# Antibody substitutions against a TACK group tetratricopeptide repeat protein

Target, a tetratricopeptide repeat protein from the TACK group: MSLPEIVSLINRGEYGTAINIMEKIVKDKSKPVKERLDYCVWIAECYKKMNDLKSGGDWYLEAVKIVLSQDIDLRLKAKQALPYCEKALENYREGGDALDVMEAVKLKQRLQELSK

Starting antibody Fv, numbered sequentially along each chain (H: heavy, L: light; target residues take no prefix): VH: DVQLQESGPSLVKPSQTLSLTCSVTGDSVTSQFWSWIRKFPGNRLEYMGYVDQKGNTEYNPSLKSRISITRDTSKNQYYLDLNSVTTEDTATYYCANNDLDYWGQGTLVTVSA VL: DIVLTQSPATLSVTPGNSVSLSCRASQSFFNVVHWYQQKSHESPRLLIKANSDRISGIPSRFSGSGSGTDFTLSINSVETEDFGMYFCQQFSFDPPTFGGGTKLEIK

Computed backbone of the complex, before any changes:
């Protein structure tokens, strides 16, 4: 359940087990937003190690959704979301389909407009 | 409990292949991920890559065209081959498990004409 | 590649005093770092795992802290056996990378 335990699972290649643990943390809305975002990223990176870049992209988009769900200024959260959206696009270009890429490009463009 | 020991030549000529062996005792070479790391003059450490429990490998992209990590389960050993070496490959080479809590003692390999 | 910048490069200390060693990551995403000690003619020794988890057998005067991009190894009341090199290492993103090290030496 702790960070060192998750690290050991990843280093042993037990990515599915690590993902299951981290997903529970992401879904726990009592956790700080930063912590939930950090674990979204790490879930995505685990999927990359499993050569599942589509799922990796999906989890970077989950981070975007969490950022945008915050009750803060729209410009600020669009700025916060952009790096996650860019990582989703990277993943989709490597292992997603054309629709995934097109939707991520559109989302990136929209976030860029809002962040100005 | 787990012990690792590097072996191989201490001197390699430019353009040749650097080949090292890591002997593992106290654990099976198939029980976890096993890594190669090197330390350059000037104390810079570089993670080179690993072989997993099934024999699959992942390599540092900077080395991808030149590196090969293999193993021999019957000898409980795993190996590093680094092709087309230059003097910039002079370093102390370490084998380790991928958690990096068990390290060999290291072997200095000098690349020199 | 993620660059880890360790500072200072050299830290001179009188035994009994406390020190802090810094490790800064080049990217703002989630970073998880390990801390290693390497004494002359020895292999690296893992001290701290996953930012703050001290390895069994490591003295309690060693502690790790930090998150995000800024990480610290603290040594309370430095002992003569503590002198040597200290490295941080991230593995959150491939390839794993190491910091350039801090040399802890006697003042």
């Amino acid at each position: 359940m702790s960070l060192p335990e998750i690290v050991s699972l990843i280093n042993r290649g037990e990515y599915g087990t690590a993902i299951n643990i981290m997903e529970k943390i992401v879904k726990d809305k009592s956790k700080p937003v930063k912590e939930r975002l950090d674990y979204c990223v790490w879930i995505a990176e685990c999927y990359k190690k499993m050569n599942d870049l589509k799922s990796g992209g999906d989890w970077y988009l989950e981070a975007v959704k969490i950022v945008l769900s915050q009750d803060i200024d729209l410009r600020l959260k669009a700025k916060q979301a952009l790096p996650y959206c860019e990582k989703a696009l990277e993943n989709y270009r490597e292992g997603g389909d054309a629709l995934d890429v097109m939707e991520a490009v559109k989302l990136k463009q929209r976030l860029q407009e809002l962040s100005k | 409990d787990v012990q690792l020991q590097e072996s191989g030549p201490s001197l390699v000529k430019p353009s040749q292949t650097l080949s090292l062996t890591c002997s593992v005792t106290g654990d099976s070479v198939t029980s976890q991920f096993w890594s190669w790391i090197r330390k350059f003059p000037g104390n810079r450490l570089e993670y080179m890559g690993y072989v997993d429990q099934k024999g699959n490998t992942e390599y540092n992209p900077s080395l991808k065209s030149r590196i090969s990590i293999t193993r021999d389960t019957s000898k409980n050993q795993y190996y590093l081959d680094l092709n087309s070496v230059t003097t910039e490959d002079t370093a102390t080479y370490y084998c380790a498990n991928n958690d990096l809590d068990y390290w060999g003692q290291g072997t200095l390999v000098t690349v020199s004409a | 590649d993620i660059v880890l910048t360790q500072s200072p490069a050299t830290l001179s200390v009188t035994p009994g005093n406390s020190v802090s060693l810094s490790c800064r990551a080049s990217q703002s995403f989630f970073n998880v770092v390990h801390w290693y000690q390497q004494k002359s003619h020895e292999s690296p020794r893992l001290l701290i795992k996953a930012n703050s988890d001290r390895i069994s057998g490591i003295p309690s005067r060693f502690s790790g802290s930090g998150s995000g991009t800024d990480f610290t190894l603290s040594i309370n009341s430095v002992e003569t056996e503590d002198f040597g090199m200290y490295f941080c290492q991230q593995f959150s993103f491939d390839p794993p990378t190491f910091g350039g090290g801090t040399k802890l030496e006697i003042k």

All structures and binding outcomes here are computed predictions, not measurements.

## The contacts around V7, N11 and W42

Round 1. How does L:V32L/L:A50S/L:F91Y change predicted binding?

Result: It erodes binding severely. Originally, L:V32 packs against L3 and W42, L:A50 against L3 and P4, and L:F91 against V7 and W42. The variant has no reliable pose. Added bulk and hydroxyl groups may suit this nonpolar patch poorly.

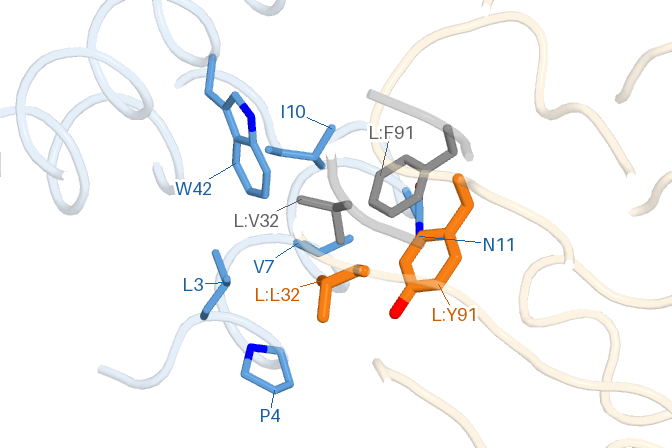
L:V32L/L:F91Y near V7 and W42, with old side chains gray, new ones orange and target residues blue. Throughout, dashed lines are the polar contacts of just the one model drawn; the text goes by what most predictions agree on, which may be fewer bonds.

Round 2. Does H:N98E/H:D99N/L:F91A bring stronger predicted binding than the starting design?

Result: No, binding weakens greatly. The substitutions alter H:D99, which hydrogen-bonds to N11, add charge beside it, and remove the ring lying against V7 and W42. With no credible pose, their effects cannot be separated.

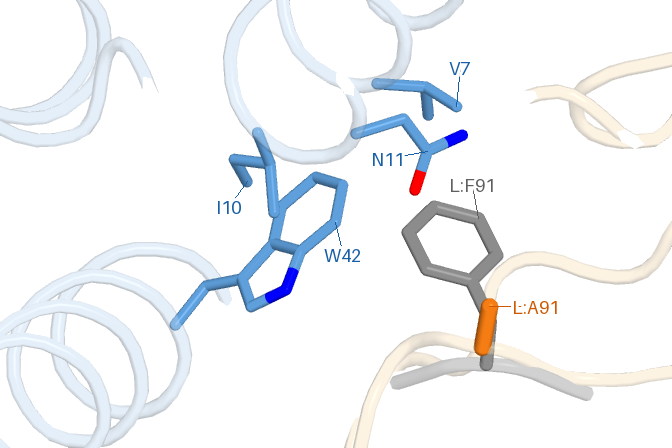
L:F91A near V7 and W42, overlaid on the earlier pose.

Round 3. Is H:D99E/L:F30P/L:F91I expected to hurt binding?

Result: No, it helps, and becomes the current lead. In CDR-H3, the longer H:E99 hydrogen-bonds to S8 instead of N11. In CDR-L1, L:P30 keeps the D38 and W42 contacts, adds V41 and makes a backbone hydrogen bond to W42, perhaps because proline holds the loop in a suitable shape. L:I91 retains V7 but gives up W42.

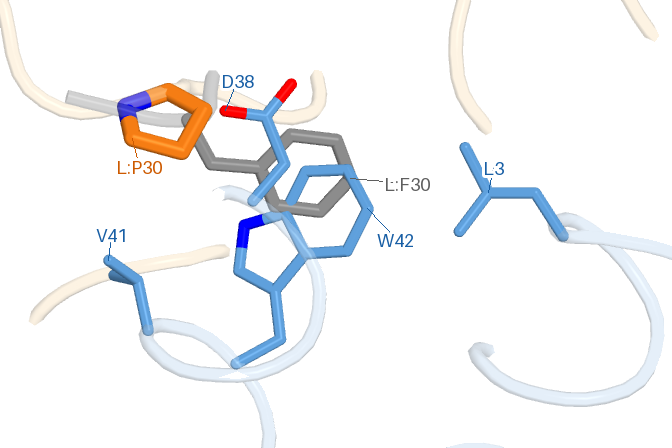
L:F30P beside D38, V41 and W42.

## CDR-L1 and the surrounding loops

Round 4. Predicted gain, loss or no change from H:F33W/L:F29W/L:D53S?

Result: Loss. H:W33 still covers R12 and G13 and gains a hydrogen bond to the R12 backbone, while H:Q53 loses its own. L:W29 adds Y60 to its neighbors V41, P83, Y84 and K87, and L:S53 stays against P4. These contacts do not readily explain the decline.

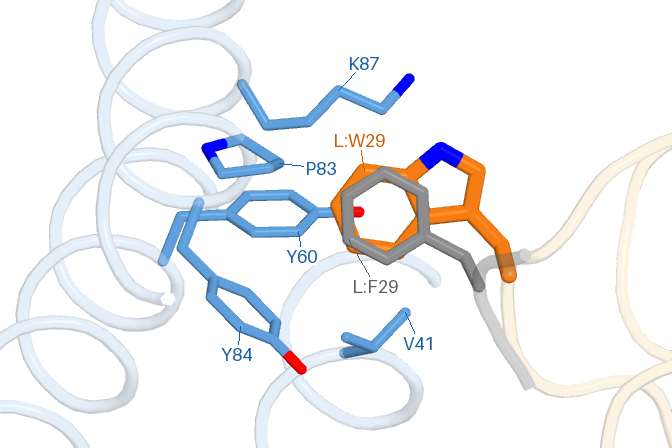
L:F29W among V41, Y60, P83, Y84 and K87.

Round 5. Is H:Y50K/L:F29Y/L:N51Y tolerated without loss of predicted affinity?

Result: No, affinity falls sharply, and the model finds no dependable pose. H:Y50 and L:N51 only graze Y15 and L3 in the current lead, while L:F29 lies against V41, P83, Y84 and K87. New charge or bulk could disturb these edges, but the cause is unresolved.

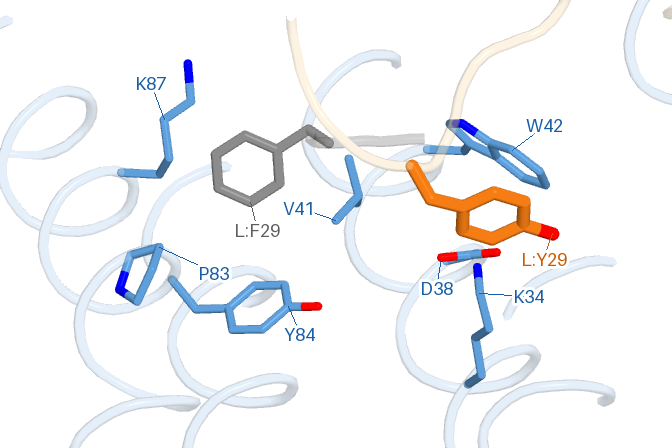
L:F29Y near V41, P83, Y84 and K87, overlaid on the earlier pose.

Round 6. If L:P30I/L:N31E/L:D53Q were the only difference from the current lead, would predicted binding stay the same?

Result: No, it would drop steeply. No trustworthy pose emerges. Isoleucine lacks the backbone constraint of the proline at W42, and L:E31 may bring negative charge too near D38. The effect of L:D53Q, at the P4 contact, is unknown.

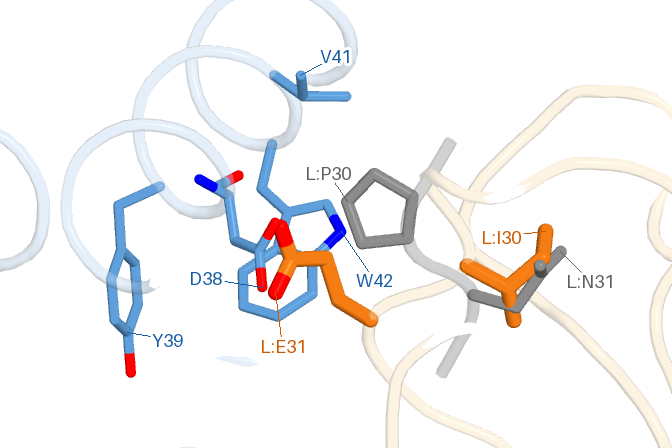
L:P30I/L:N31E near D38 and W42, overlaid on the earlier pose.

Round 7. What does H:F33Q/L:H34W/L:A50M do to modelled binding?

Result: It erodes binding badly, leaving the pose uncertain. Glutamine removes the ring covering R12 and G13. L:A50 already fits against L3, P4 and V7, and L:H34 brushes V7 and N11, so larger replacements may crowd that helix.

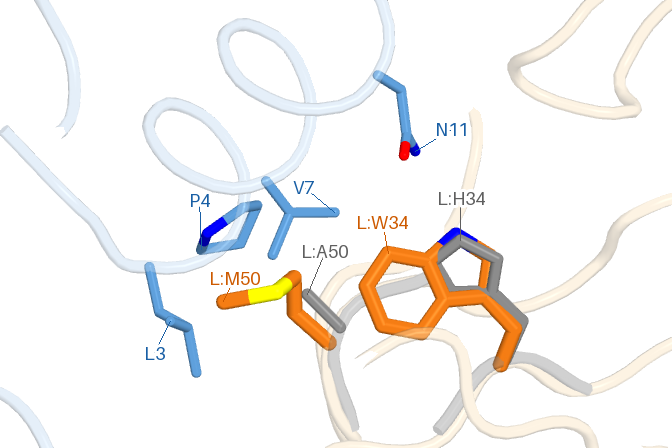
L:A50M/L:H34W near P4, V7 and N11, overlaid on the earlier pose.

## CDR-L3 and the heavy-chain edge

Round 8. Does L:I91N/L:S92P/L:D94T improve predicted binding over the current lead?

Result: Yes, stronger binding results, and this becomes the current lead. L:S92 only skims W42 and E45, whereas L:P92 packs against I10 and W42. L:F93 also reaches I10, though L:N91 loosens its hold on V7. L:T94 gives up the K49 salt bridge, which H:E58 takes over. L:F29 leaves P83, Y84 and K87, suggesting that central packing matters more than this outer patch.

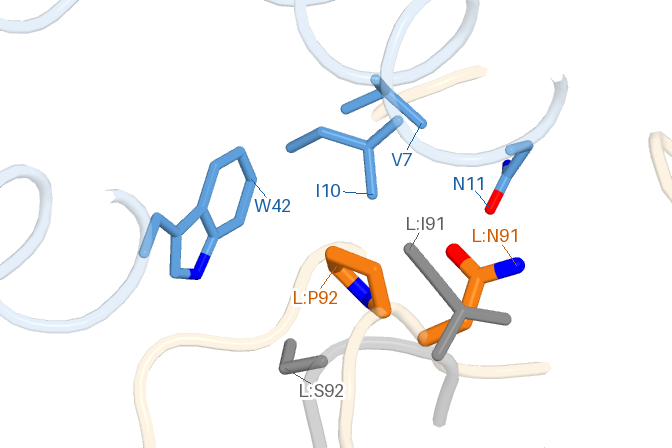
L:S92P/L:I91N beside V7, I10, N11 and W42.

Round 9. Before ordering H:F33V/H:Q53N/L:P30L, should we expect it to hurt binding?

Result: Yes, binding suffers. H:V33 keeps R12 but misses G13, and the shorter H:N53 loses the hydrogen bond to the R12 backbone. L:L30 retains W42 packing without proline's hydrogen bond or its D38 and V41 contacts. A new bond from H:N98 to the N11 backbone apparently cannot compensate.

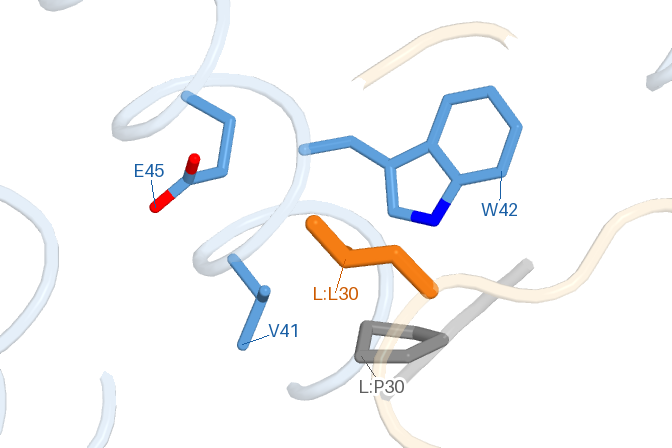
L:P30L near V41, W42 and E45, with the old binder overlaid on the new pose.

Round 10. For H:Q53N/H:N56R/L:D53E, is the prediction gain, loss or no change?

Result: A large loss. H:N53 again misses the R12 backbone, and L:F93 loses K49 as L:F29 regains Y84. H:R56, like the asparagine, makes no lasting contact, and L:E53 stays on P4. These modest changes leave the size of the drop unexplained.

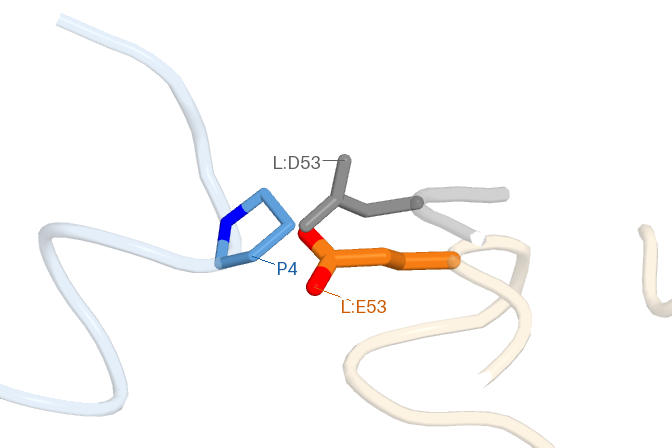
L:D53E beside P4.

Round 11. Is predicted affinity preserved with H:F33V/H:N56R/L:F93L?

Result: No, affinity falls. L:F93 spans I10, W42, E45, C46 and K49, but leucine only grazes W42, suggesting that this site needs a broad ring. H:V33 again loses G13, and the pose shifts. H:R56 now touches M50.

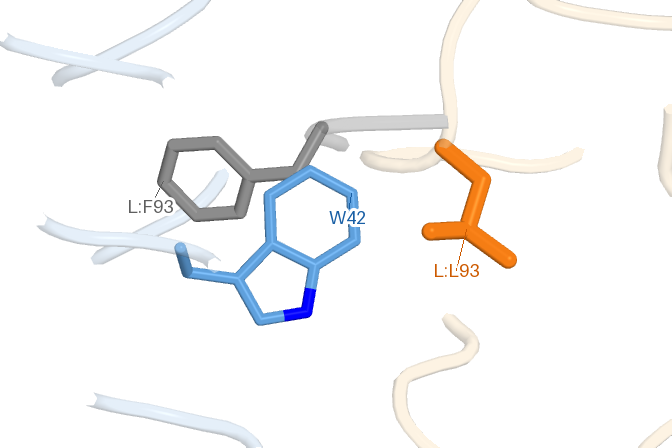
L:F93L near W42, with the old binder overlaid on the new pose.

## The rim and center of the interface

Round 12. With H:Y50E/L:V32I/L:K49V as the only difference, would modelled binding match the current lead?

Result: No, it would decrease greatly. L:I32 keeps V7 and W42 but loses L3, while H:50 and framework position L:49 remain marginal contacts. L:P92 and L:F93 both lose I10, and L:F93 also leaves W42. The damage may come indirectly, through a displaced CDR-L3.

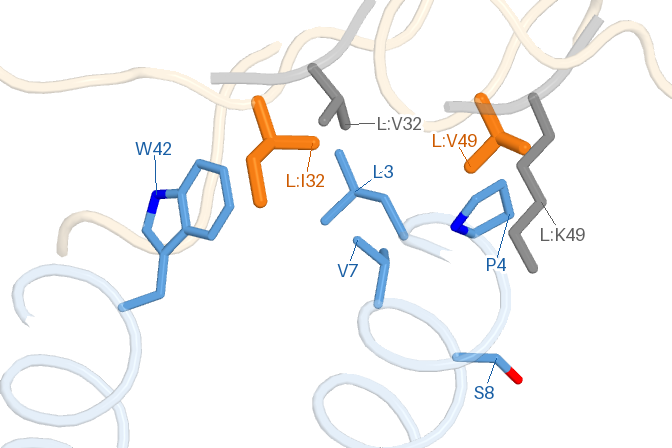
L:V32I/L:K49V near P4, V7 and W42.

Round 13. How is H:E58H/L:P30Y predicted to affect binding?

Result: It erodes binding heavily. Histidine loses the salt bridge that acidic H:E58 makes with K49. L:Y30 touches V41 and W42 but lacks proline's D38 contact and backbone hydrogen bond. The pose moves, parting H:Q53 from R12 and L:F93 from K49. Either substitution could be responsible.

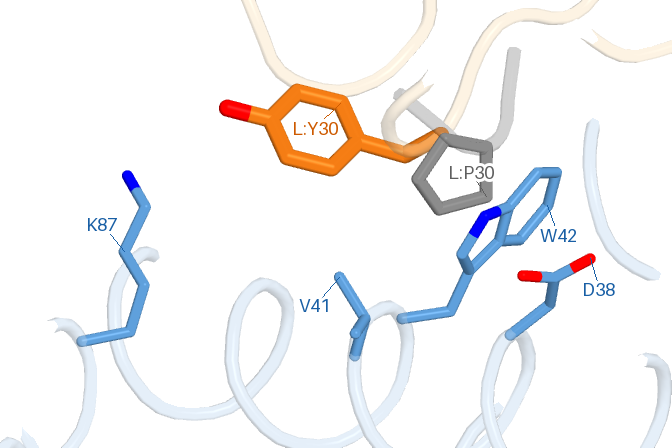
L:P30Y near D38, V41, W42 and K87.

Round 14. Does H:F33V/L:P30L give stronger predicted binding than the current lead?

Result: No, binding weakens, so round 9's loss does not require H:Q53N. H:V33 misses G13. L:L30 touches L3, D38, Y39 and W42, but loses V41 and the backbone bond to W42, while L:V32 slips off W42. Leucine's wider reach seems a poor exchange for proline's fit, though H:F33V may share the blame.

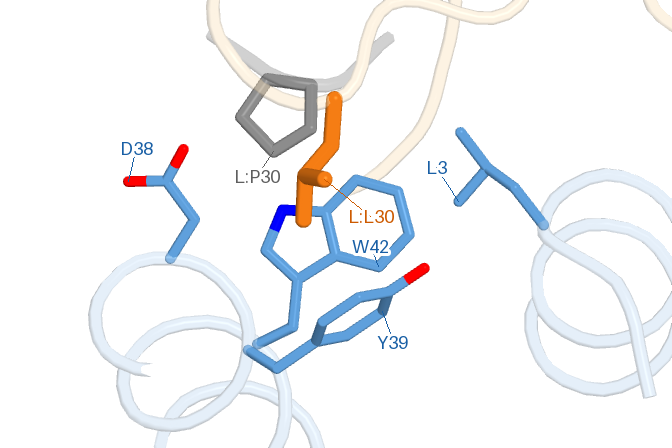
L:P30L near L3, D38, Y39 and W42, with the old binder overlaid on the new pose.

Round 15. Would we expect L:D53M/L:P92Y/L:F93H to harm binding?

Result: Yes, binding suffers severely, with no convincing pose. Bulky tyrosine replaces the compact proline against I10 and W42, and a smaller, more polar ring replaces L:F93. Both plausibly disrupt central packing. The contribution of L:D53M, beside P4, is unclear.

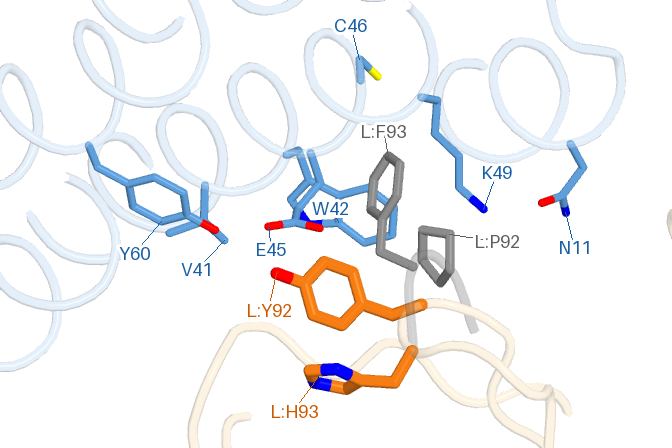
L:P92Y/L:F93H near W42, E45, C46 and K49, overlaid on the earlier pose.

Round 16. Gain, loss or no change in modelled binding from H:N56R/L:P96Y?

Result: Gain, and both are carried forward. L:P96 has no stable target contact, whereas tyrosine reaches N11 with a hydrogen bond. H:N98 bonds to the N11 backbone and H:E99 packs against N11, although H:Q53 loses its R12 bond. H:56 makes no steady contact before or after, so L:Y96 is the likelier contributor, but it is not tested alone.

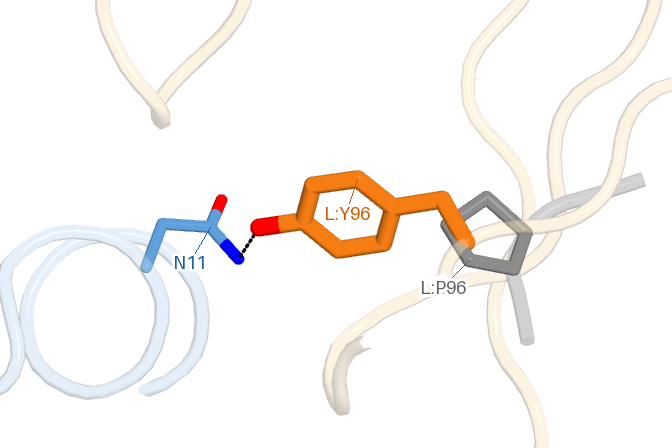
L:P96Y beside N11.

## What this target wants from a binder

The best design combines rounds 3, 8 and 16, carrying H:N56R/H:D99E/L:F30P/L:F91N/L:S92P/L:D94T/L:P96Y. It is predicted to bind far better than the start, with a confidently modelled interface.

Final sequence: VH: DVQLQESGPSLVKPSQTLSLTCSVTGDSVTSQFWSWIRKFPGNRLEYMGYVDQKGRTEYNPSLKSRISITRDTSKNQYYLDLNSVTTEDTATYYCANNELDYWGQGTLVTVSA VL: DIVLTQSPATLSVTPGNSVSLSCRASQSFPNVVHWYQQKSHESPRLLIKANSDRISGIPSRFSGSGSGTDFTLSINSVETEDFGMYFCQQNPFTPYTFGGGTKLEIK

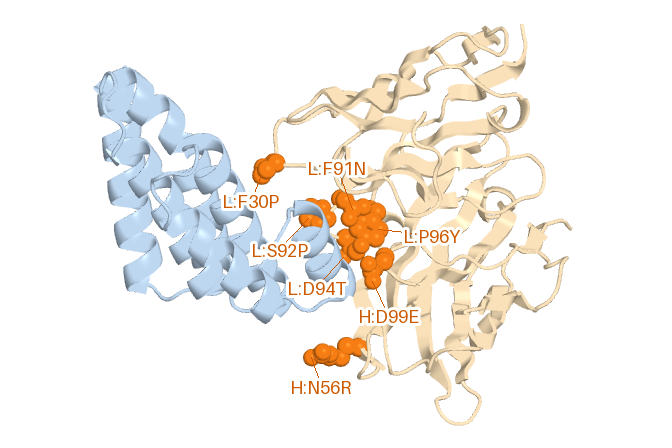
The final complex, with the target pale blue, the binder pale orange and side chains that differ from the start as orange spheres.

The predictions favor close nonpolar packing around V7, I10 and W42: proline at L:30 and L:92, valine at L:32 and phenylalanine at L:93. Small L:A50 fits against P4, and the H:F33 ring covers R12 and G13.

They also favor polar partners around that core. N11 forms hydrogen bonds with L:N91, L:Y96, H:N98 and the L:P92 backbone. Acidic H:E99 bonds to S8 and pairs with R12, while K49 is held by acidic H:E58 and by hydrogen bonds from L:T94.

The predictions argue against replacing either proline, enlarging L:32 or L:50, or giving up phenylalanine at H:33 or L:93. Extra reach toward Y60, P83 and Y84 brings no evident benefit. Because every round combines substitutions, these single-position preferences remain inferences.